The target is a bacterial BcpO-related WXXGXW repeat protein.

Target sequence: MSRFKSLVLMVALAAFLSGMGTPAEAHGVIVVKTAPPPVKVVVRPARPFRGAVWIPGHWAWRHGHWVWVSGRWVKPRKGYVWVPGHWAKRPRGWVWIPGHWKRI

Starting minibinder: DEKDERRIEKILEDMLEDIEEFLELFGYYQELAEEDDEEGAEEAKEDLKIAVKSFRDSAEEHLEELEEIAEEMAAA

A model of the two together, with the target as the first chain:
């Protein structure tokens, strides 16, 4: 009967111990101190179907390095527009504000 | 099949990245609130409102993709 609670507690403890070091610090205590690089000029792939919406590529901060994430085509949402994500300058450094759909 | 497994794995990795993205902004808010930086914490809350919308949008997209793959696997 209590095996499920024990399993959940063990998973929670393992996650806690895994986060005691680097993951907890990378996870919300550390903002990026370096401004993002200029946006890459890349060739946009051909539109795969009528009405497809382009999500632009962007720089991501991963494991202490800037990594370029390629853009992609996605399905439209009727009555919505895509708002691209962006890096925002905050007092402690740079934070990524992710993209989202905005109702028109 | 192996192609479907790689597609599922990719989607799961993307979902984990979305969670990490949200947790970074949430942790930033928590840090400012703990330091009694009320102006910074309020600004971070506005960032979090956007992040919630983004997380919901991504989750919906990922669930749709997983449903498509499951249907394809059942048809095979």
């Amino acid at each position: 009967m209590s095996r499920f609670k024990s399993l959940v507690l063990m998973v929670a403890l393992a996650a806690f111990l895994s986060g005691m070091g680097t993951p907890a610090e990378a996870h919300g205590v550390i903002v990026v101190k370096t401004a993002p690089p200029p946006v890459k000029v890349v060739v946009r792939p051909a539109r795969p179907f009528r009405g497809a919406v382009w999500i632009p590529g962007h720089w991501a901060w991963r494991h202490g390095h800037w990594v370029w994430v390629s853009g992609r085509w996605v399905k439209p949402r009727k009555g919505y527009v895509w708002v691209p994500g962006h890096w925002a300058k905050r007092p402690r450094g740079w934070v990524w504000i992710p993209g989202h759909w905005k109702r028109i | 099949d192996e192609k479907d497994e790689r597609r599922i794995e990719k989607i799961l990795e993307d979902m984990l990245e979305d969670i990490e993205e949200f947790l970074e902004l949430f942790g930033y808010y928590q840090e400012l609130a703990e330091e009694d930086d009320e102006e910074g914490a309020e600004e971070a809350k506005e960032d979090l409102k956007i992040a919630v919308k983004s997380f919901r949008d991504s989750a919906e997209e990922h669930l749709e993709e997983l449903e498509e793959i499951a249907e394809e696997m059942a048809a095979a």

All structures and binding outcomes here come from computer prediction, and none has been measured in an experiment.

Round 1 is E31Q, in the binder's first helix, where Glu31 forms a salt bridge with the target's Arg92. Against the target, the swap makes for an essentially unchanged binder in the prediction, so the starting sequence remains the working design. Gln31 rests against the target's Val29 instead, and the binder settles in a somewhat different position. Glutamine keeps the length of glutamate without the charge, which suggests that this salt bridge is dispensable, perhaps because the binder's Glu35 also pairs with Arg92.

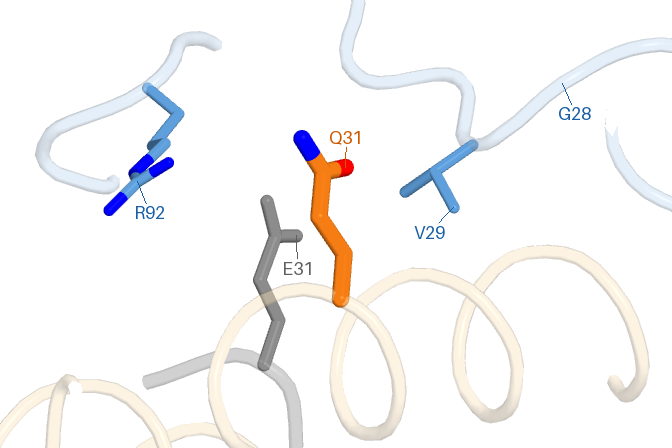
E31Q near the target's Val29 and Arg92, with the old side chain in gray, the new one in orange and target residues in blue. Throughout, dashed lines are the polar contacts of just the one model drawn; a bond that most other predictions lack is treated as absent in the text.

Round 2 tries L23I, also in the first helix. The binder's Leu23 lies against the target's His27. The predicted verdict on L23I is reduced binding, and the swap is dropped. Ile23 only grazes the target's Pro23, and the binder's Leu25 loses its contact with the target's Val95. Isoleucine is about as hydrophobic as leucine but branches closer to the backbone, so the likely problem is shape.

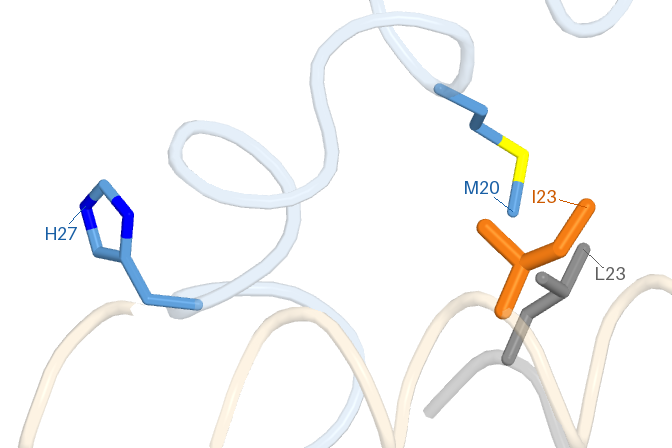
L23I with the target's Met20 and His27.

Round 3 makes two swaps in the second helix, S54N+E60D. The binder's Ser54 sits against the target's Pro98 and hydrogen bonds to the backbone of Gly99, while Glu60 forms a salt bridge with the target's Arg77. The model estimates that the pair greatly diminishes binding, and neither is kept. No reliable bound arrangement emerges, so there are no new contacts to read. Asparagine may be too bulky so near the target's backbone, or aspartate too short to reach Arg77, but this round cannot separate the two.

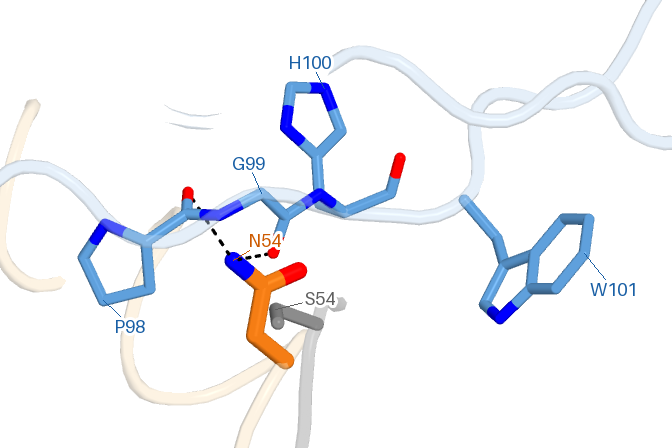
S54N beside the target's Pro98, Gly99, His100 and Trp101.

Round 4 is E64N, farther along the second helix, where the binder's Glu64 has no lasting contact with the target. The swap is predicted to be unfavorable for binding and is set aside. Asn64 makes no lasting contact either, although the binder changes position. The contacts do not explain the loss. Asparagine is a poorer helix former than glutamate, and the swap removes a negative charge opposite a positively charged target, so either could contribute.

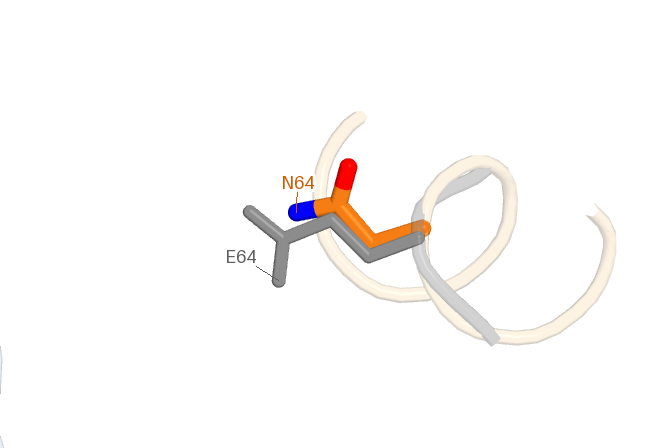
E64N, with the old binder overlaid on the new pose and no target residue near enough to draw.

Round 5 tests Y28D. From the first helix, the binder's Tyr28 nestles among the target's Val31, Arg90, Arg92 and Val95. Against the working design, Y28D likely loses on predicted binding by a wide margin, and tyrosine stays. The model can no longer place the binder with confidence. An acid might seem a natural partner for arginines, but an aromatic ring can cover both the valines and the hydrocarbon stems of the arginine side chains. Aspartate probably leaves that space empty and puts a charge beside nonpolar surface.

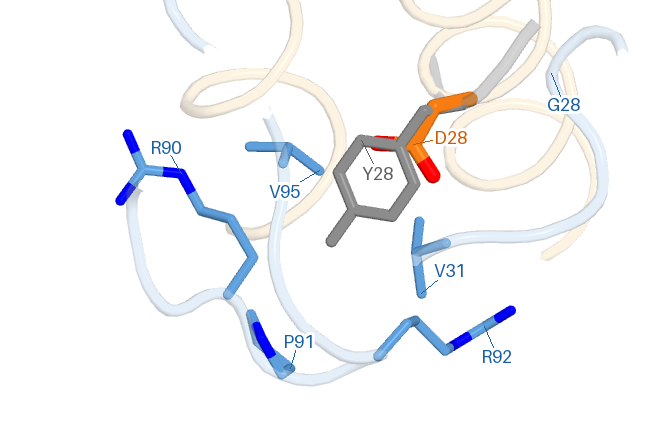
Y28D overlaid on the earlier design's pose, among target residues including Val31, Arg90, Arg92 and Val95.

Round 6 is E43D, early in the second helix. The binder's Glu43 lies along the target's Arg90 and forms a salt bridge with it. With E43D in place, the target is predicted to be engaged less well than by the working design, which stays as it is. Asp43 has no stable contact with the target, and the binder moves. The charge is the same, so the missing methylene is the likely cause: this position seems to need glutamate's reach.

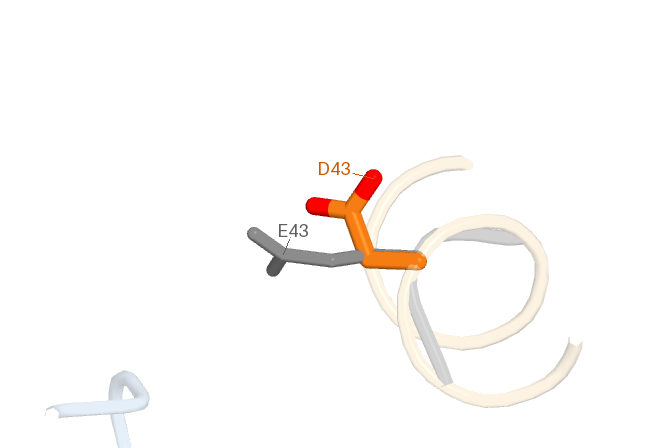
E43D, with the old binder overlaid on the new pose and no target residue within drawing range.

Round 7 brings E35D, at the end of the first helix, where the binder's Glu35 makes a salt bridge with the target's Arg92. Against the target, E35D makes for a better binder in the model, and it joins the working design. Asp35 keeps the salt bridge, and the binder's Glu21 gains a contact with the target's Pro98. A shorter, less flexible acid may hold Arg92 at a distance that lets the rest of the helix sit better. Compare position 43: the value of the same substitution seems to depend on the gap it has to span.

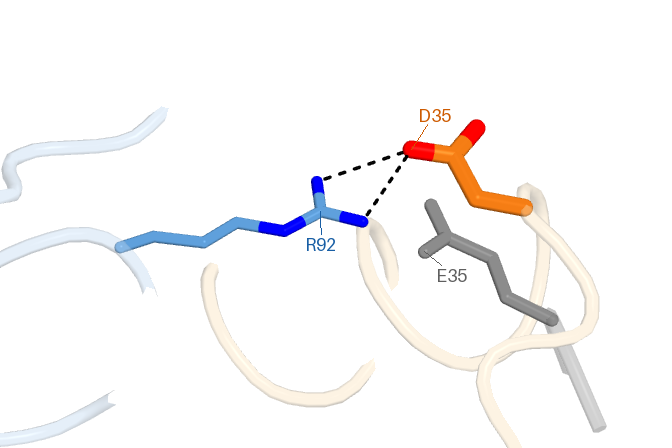
E35D and the target's Arg92.

Round 8 combines S54D+E67Q in the second helix. The binder's Ser54 touches the target's Pro98 and bonds to the Gly99 backbone, whereas Glu67 has no regular partner on the target. The computed verdict is sharply reduced binding, so both swaps are discarded. The prediction yields no trustworthy complex. Suspicion falls on Asp54, which would press a larger, charged group against the target's backbone. Still, E67Q is not tested alone, and round 4 shows that a position without contacts can matter.

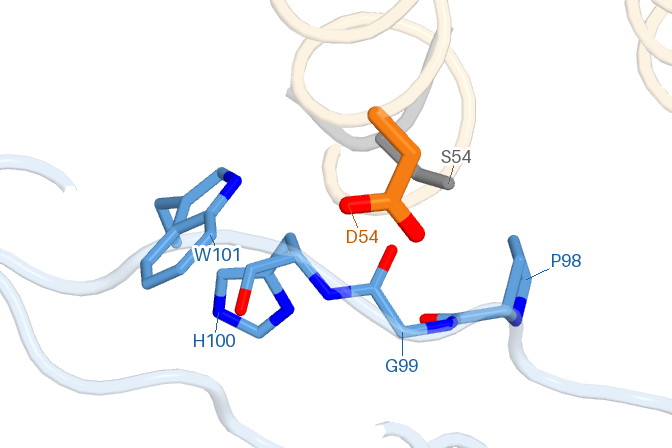
S54D overlaid on the earlier design's pose, next to the target's Pro98, Gly99, His100 and Trp101.

Round 9 is E21I, in the middle of the first helix. The binder's Glu21 hydrogen bonds to the target's Trp96 and leans on both Trp96 and Pro98. The model estimates that E21I severely diminishes binding, and it is not adopted. With Ile21, no convincing binding mode is found. Tryptophan and proline look like good company for a hydrophobic residue, but isoleucine's bulky, wholly nonpolar side chain may fit poorly at a spot that has been holding a polar group.

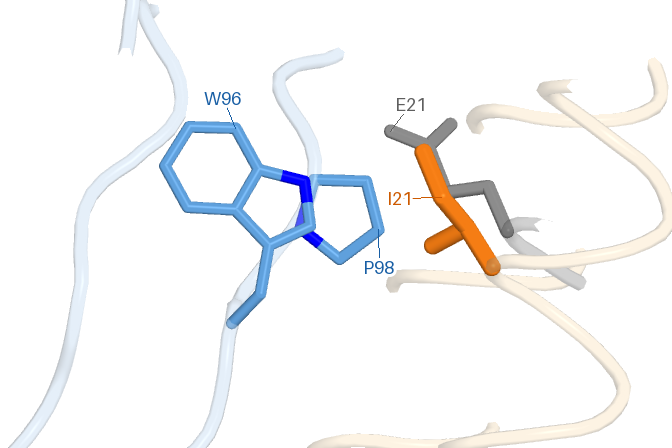
E21I with the target's Trp96 and Pro98.

Round 10 tries D57Q in the second helix. The binder's Asp57 touches the target's Arg77 and Trp101, holds Arg77 through a salt bridge and a backbone hydrogen bond, and also bonds to the backbone of Trp101. D57Q is predicted to be favorable for binding and is carried forward alongside E35D. Gln57 still touches both residues and keeps the bond to the Trp101 backbone, but gives up the polar links to Arg77. Meanwhile, the binder's Glu61 switches its salt bridge from the target's Arg72 to Arg77. The longer, neutral amide may suit Trp101 better while a neighbor takes over the charge pairing.

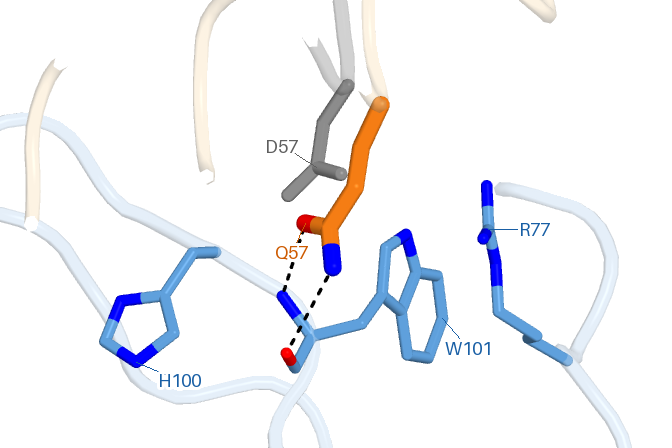
D57Q alongside the target's Arg77, His100 and Trp101.

Round 11 is E20H+S54W, one swap in each helix. The binder's Glu20 just brushes the target's His27, and Ser54 is still tucked against the target's Pro98 and Gly99. Against the working design, the pair is expected to lose heavily on binding, and both are left behind. The model finds no dependable placement for this variant. Tryptophan probably cannot fit in the space serine occupies. Asparagine, aspartate and tryptophan at position 54 have all accompanied large predicted losses, which points to a tight site, though each came with a second swap.

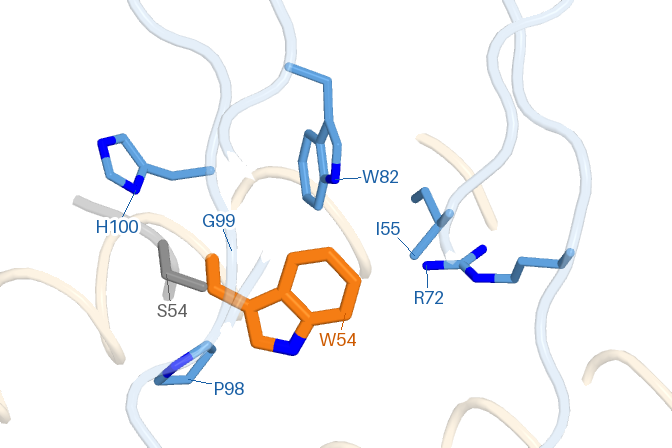
S54W among target residues including Trp82, Pro98, Gly99 and His100.

Round 12 tests L32A in the first helix, where the binder's Leu32 rests on the target's Arg92. With L32A in place, the modelled engagement of the target is worse than with the working design, so leucine stays. Ala32 still touches Arg92. The binder's Tyr28 gains a hydrogen bond to the Arg92 backbone but loses contact with the target's Val31. In this version of the binder, leucine's bulk may help keep the tyrosine seated, and the new bond apparently does not make up the difference.

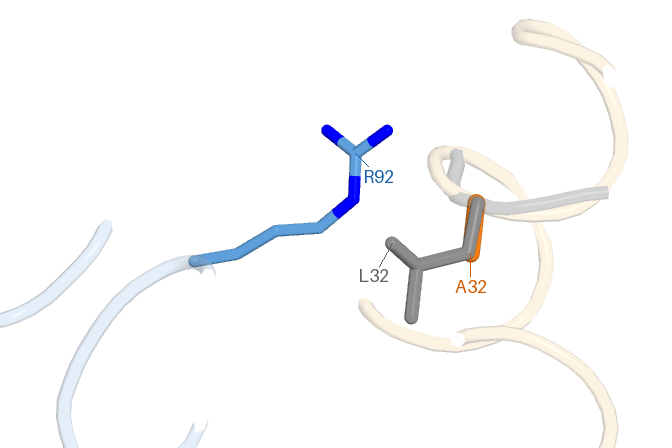
L32A and the target's Arg92.

Round 13 is D35M. At the end of the first helix, the binder's Asp35 both touches the target's Arg92 and forms a salt bridge with it. Against the target, D35M makes for a worse binder in the prediction and is dropped. Met35 lies against Arg92 but cannot pair with its charge, and the binder is displaced. Taken with round 7, this suggests that position 35 wants an acid, preferably a short one.

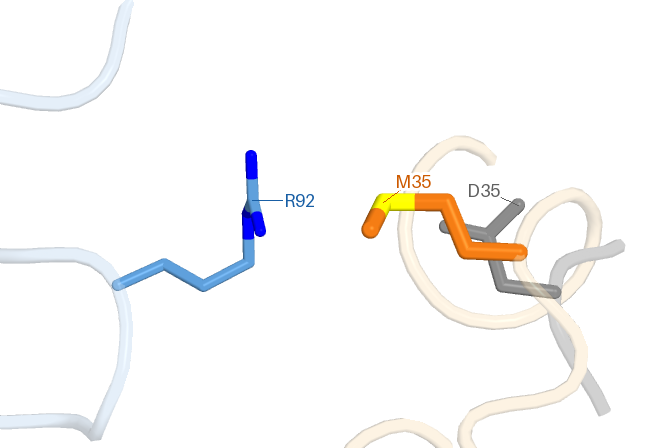
D35M next to the target's Arg92.

Round 14 pairs D36G+G40D. The binder's Asp36 is in the loop between the helices and Gly40 is near the start of the second helix, and neither makes consistent contact with the target. The predicted verdict is improved binding, so both enter the working design with E35D and D57Q. Gly36 remains out of contact, while Asp40 now touches the target's Pro91. Glycine may ease the turn, and aspartate adds a side chain near the target at a part of the helix where negative charge is generally welcome. Neither swap is tested alone, so the credit belongs to the pair.

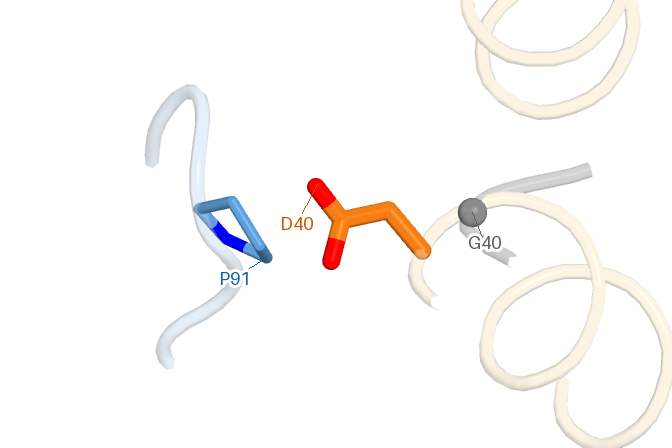
G40D beside the target's Pro91.

Round 15 tries E21T, replacing the binder glutamate that hydrogen bonds to the target's Trp96 and touches Trp96 and Pro98. The model estimates that E21T leaves binding about the same, and Glu21 is retained. Thr21 keeps only the Pro98 contact, and the binder adjusts its position. The bond to Trp96 therefore looks optional here, and its loss alone may not explain round 9. Threonine branches like isoleucine but is smaller and polar, which could be the difference, although the working design has also changed since then.

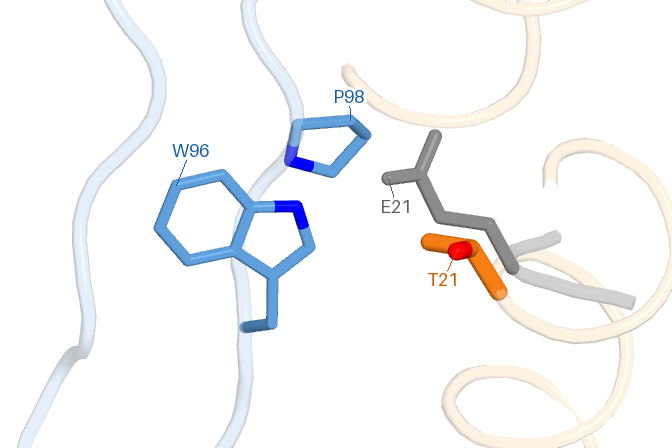
E21T with the target's Trp96 and Pro98.

Round 16 is E9Y, early in the first helix, where the binder's Glu9 touches the target's Leu7. E9Y is predicted to be roughly neutral for binding and is not carried forward. Tyr9 finds no lasting partner, and the binder sits somewhat differently. The original contact probably contributes little, and offering a ring to a nearby leucine does not ensure that the two will meet.

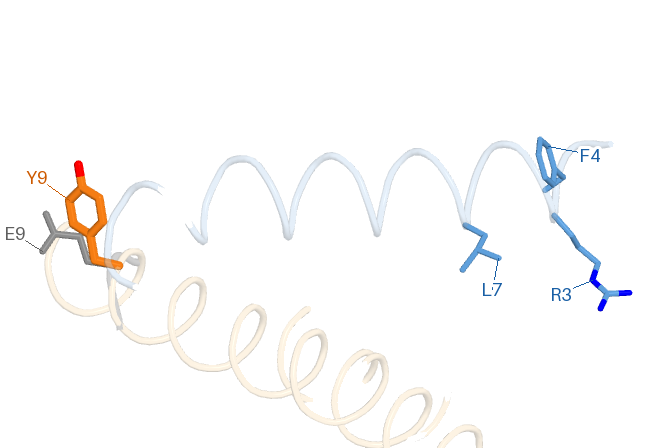
E9Y near the target's Arg3, Phe4 and Leu7.

Round 17 applies L32A to the working design that now includes D36G+G40D. The binder's Leu32 again starts out against the target's Arg92. Against this working design, L32A likely ties on predicted binding, and leucine is kept. As in round 12, Ala32 touches Arg92 and the binder's Tyr28 gains a bond to its backbone, but this time Tyr28 does not lose the target's Val31. The changes around the loop may have made leucine's support less necessary, so a swap's effect is worth rechecking when its surroundings change.

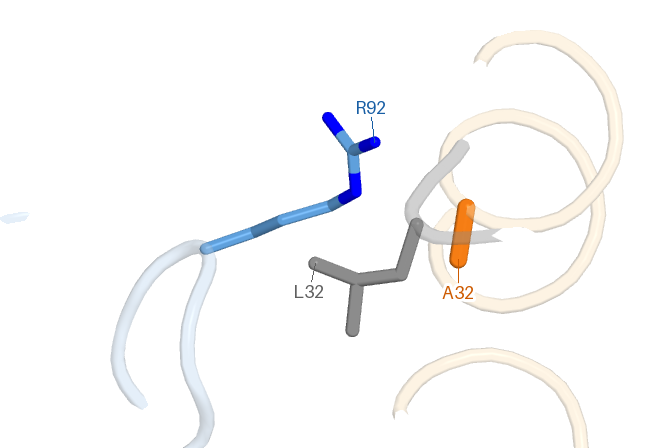
L32A at the target's Arg92.

Round 18 is E31A+L32A. Both binder residues meet the target's Arg92, Glu31 through a salt bridge and Leu32 through side-chain contact. With the pair in place, the target is predicted to be engaged about as well as by the working design, which is left unchanged. The alanines only skim Arg92, and the binder repositions. Its Tyr28 bonds to the Arg92 backbone and its Asp40 picks up contact with that arginine, while Glu21 loses touch with the target's Pro98. Neighboring residues seem able to compensate, in keeping with rounds 1 and 17.

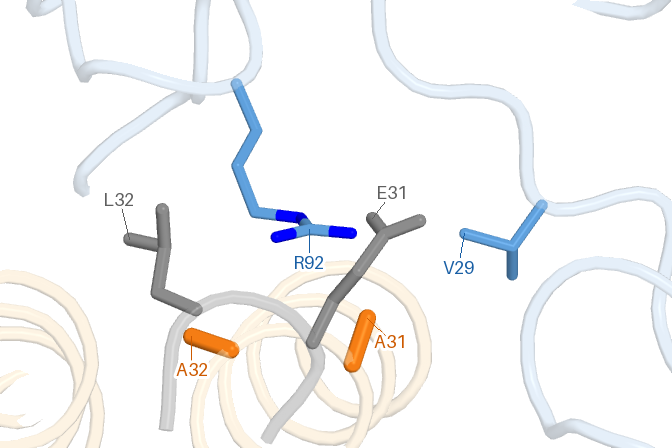
E31A+L32A with the target's Val29 and Arg92.

The best design overall is the one from round 14, carrying E35D+D36G+G40D+D57Q. It is predicted to bind far better than the starting design, and the model is confident in its interface.

Final sequence: DEKDERRIEKILEDMLEDIEEFLELFGYYQELAEDGDEEDAEEAKEDLKIAVKSFRQSAEEHLEELEEIAEEMAAA

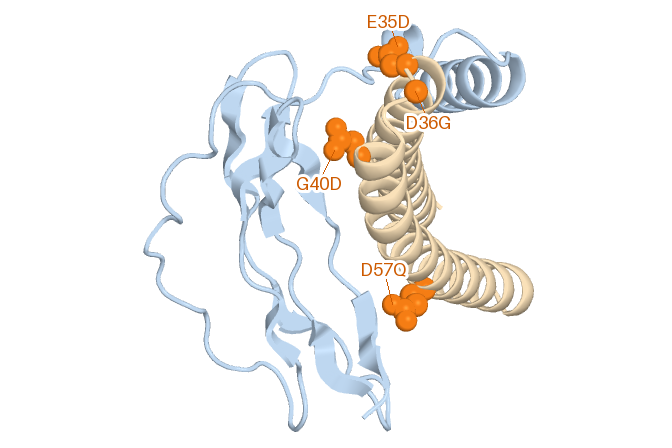
The whole final complex, with the target in pale blue, the binder in pale orange and the side chains that differ from the start as orange spheres.

For this target, the predictions favor an aromatic anchor with acids placed at the right distance from the target's arginines. The anchor is the binder's Tyr28, set among the target's Val31, Arg90, Arg92 and Val95. Nearby, binder position 35 does best with a short acid for Arg92, and position 43 with the longer glutamate for Arg90. Gly36 and Asp40 are favored as a pair, and with them present, positions 31 and 32 tolerate alanine.

Along the target's stretch from Trp96 to Trp101, the predictions favor a polar residue at binder position 21, a small serine at 54 and glutamine at 57, with the binder's Glu60 pairing with the target's Arg77. The case for serine rests only on double swaps. Leu23 and Glu64 are also best left in place, the latter for reasons the contacts do not reveal.

The things to avoid, going by the predictions, are trading the ring at 28 for a small acid, putting isoleucine at 21 or 23, shortening the acid at 43, removing the charge at 35 and, probably, enlarging the side chain at 54.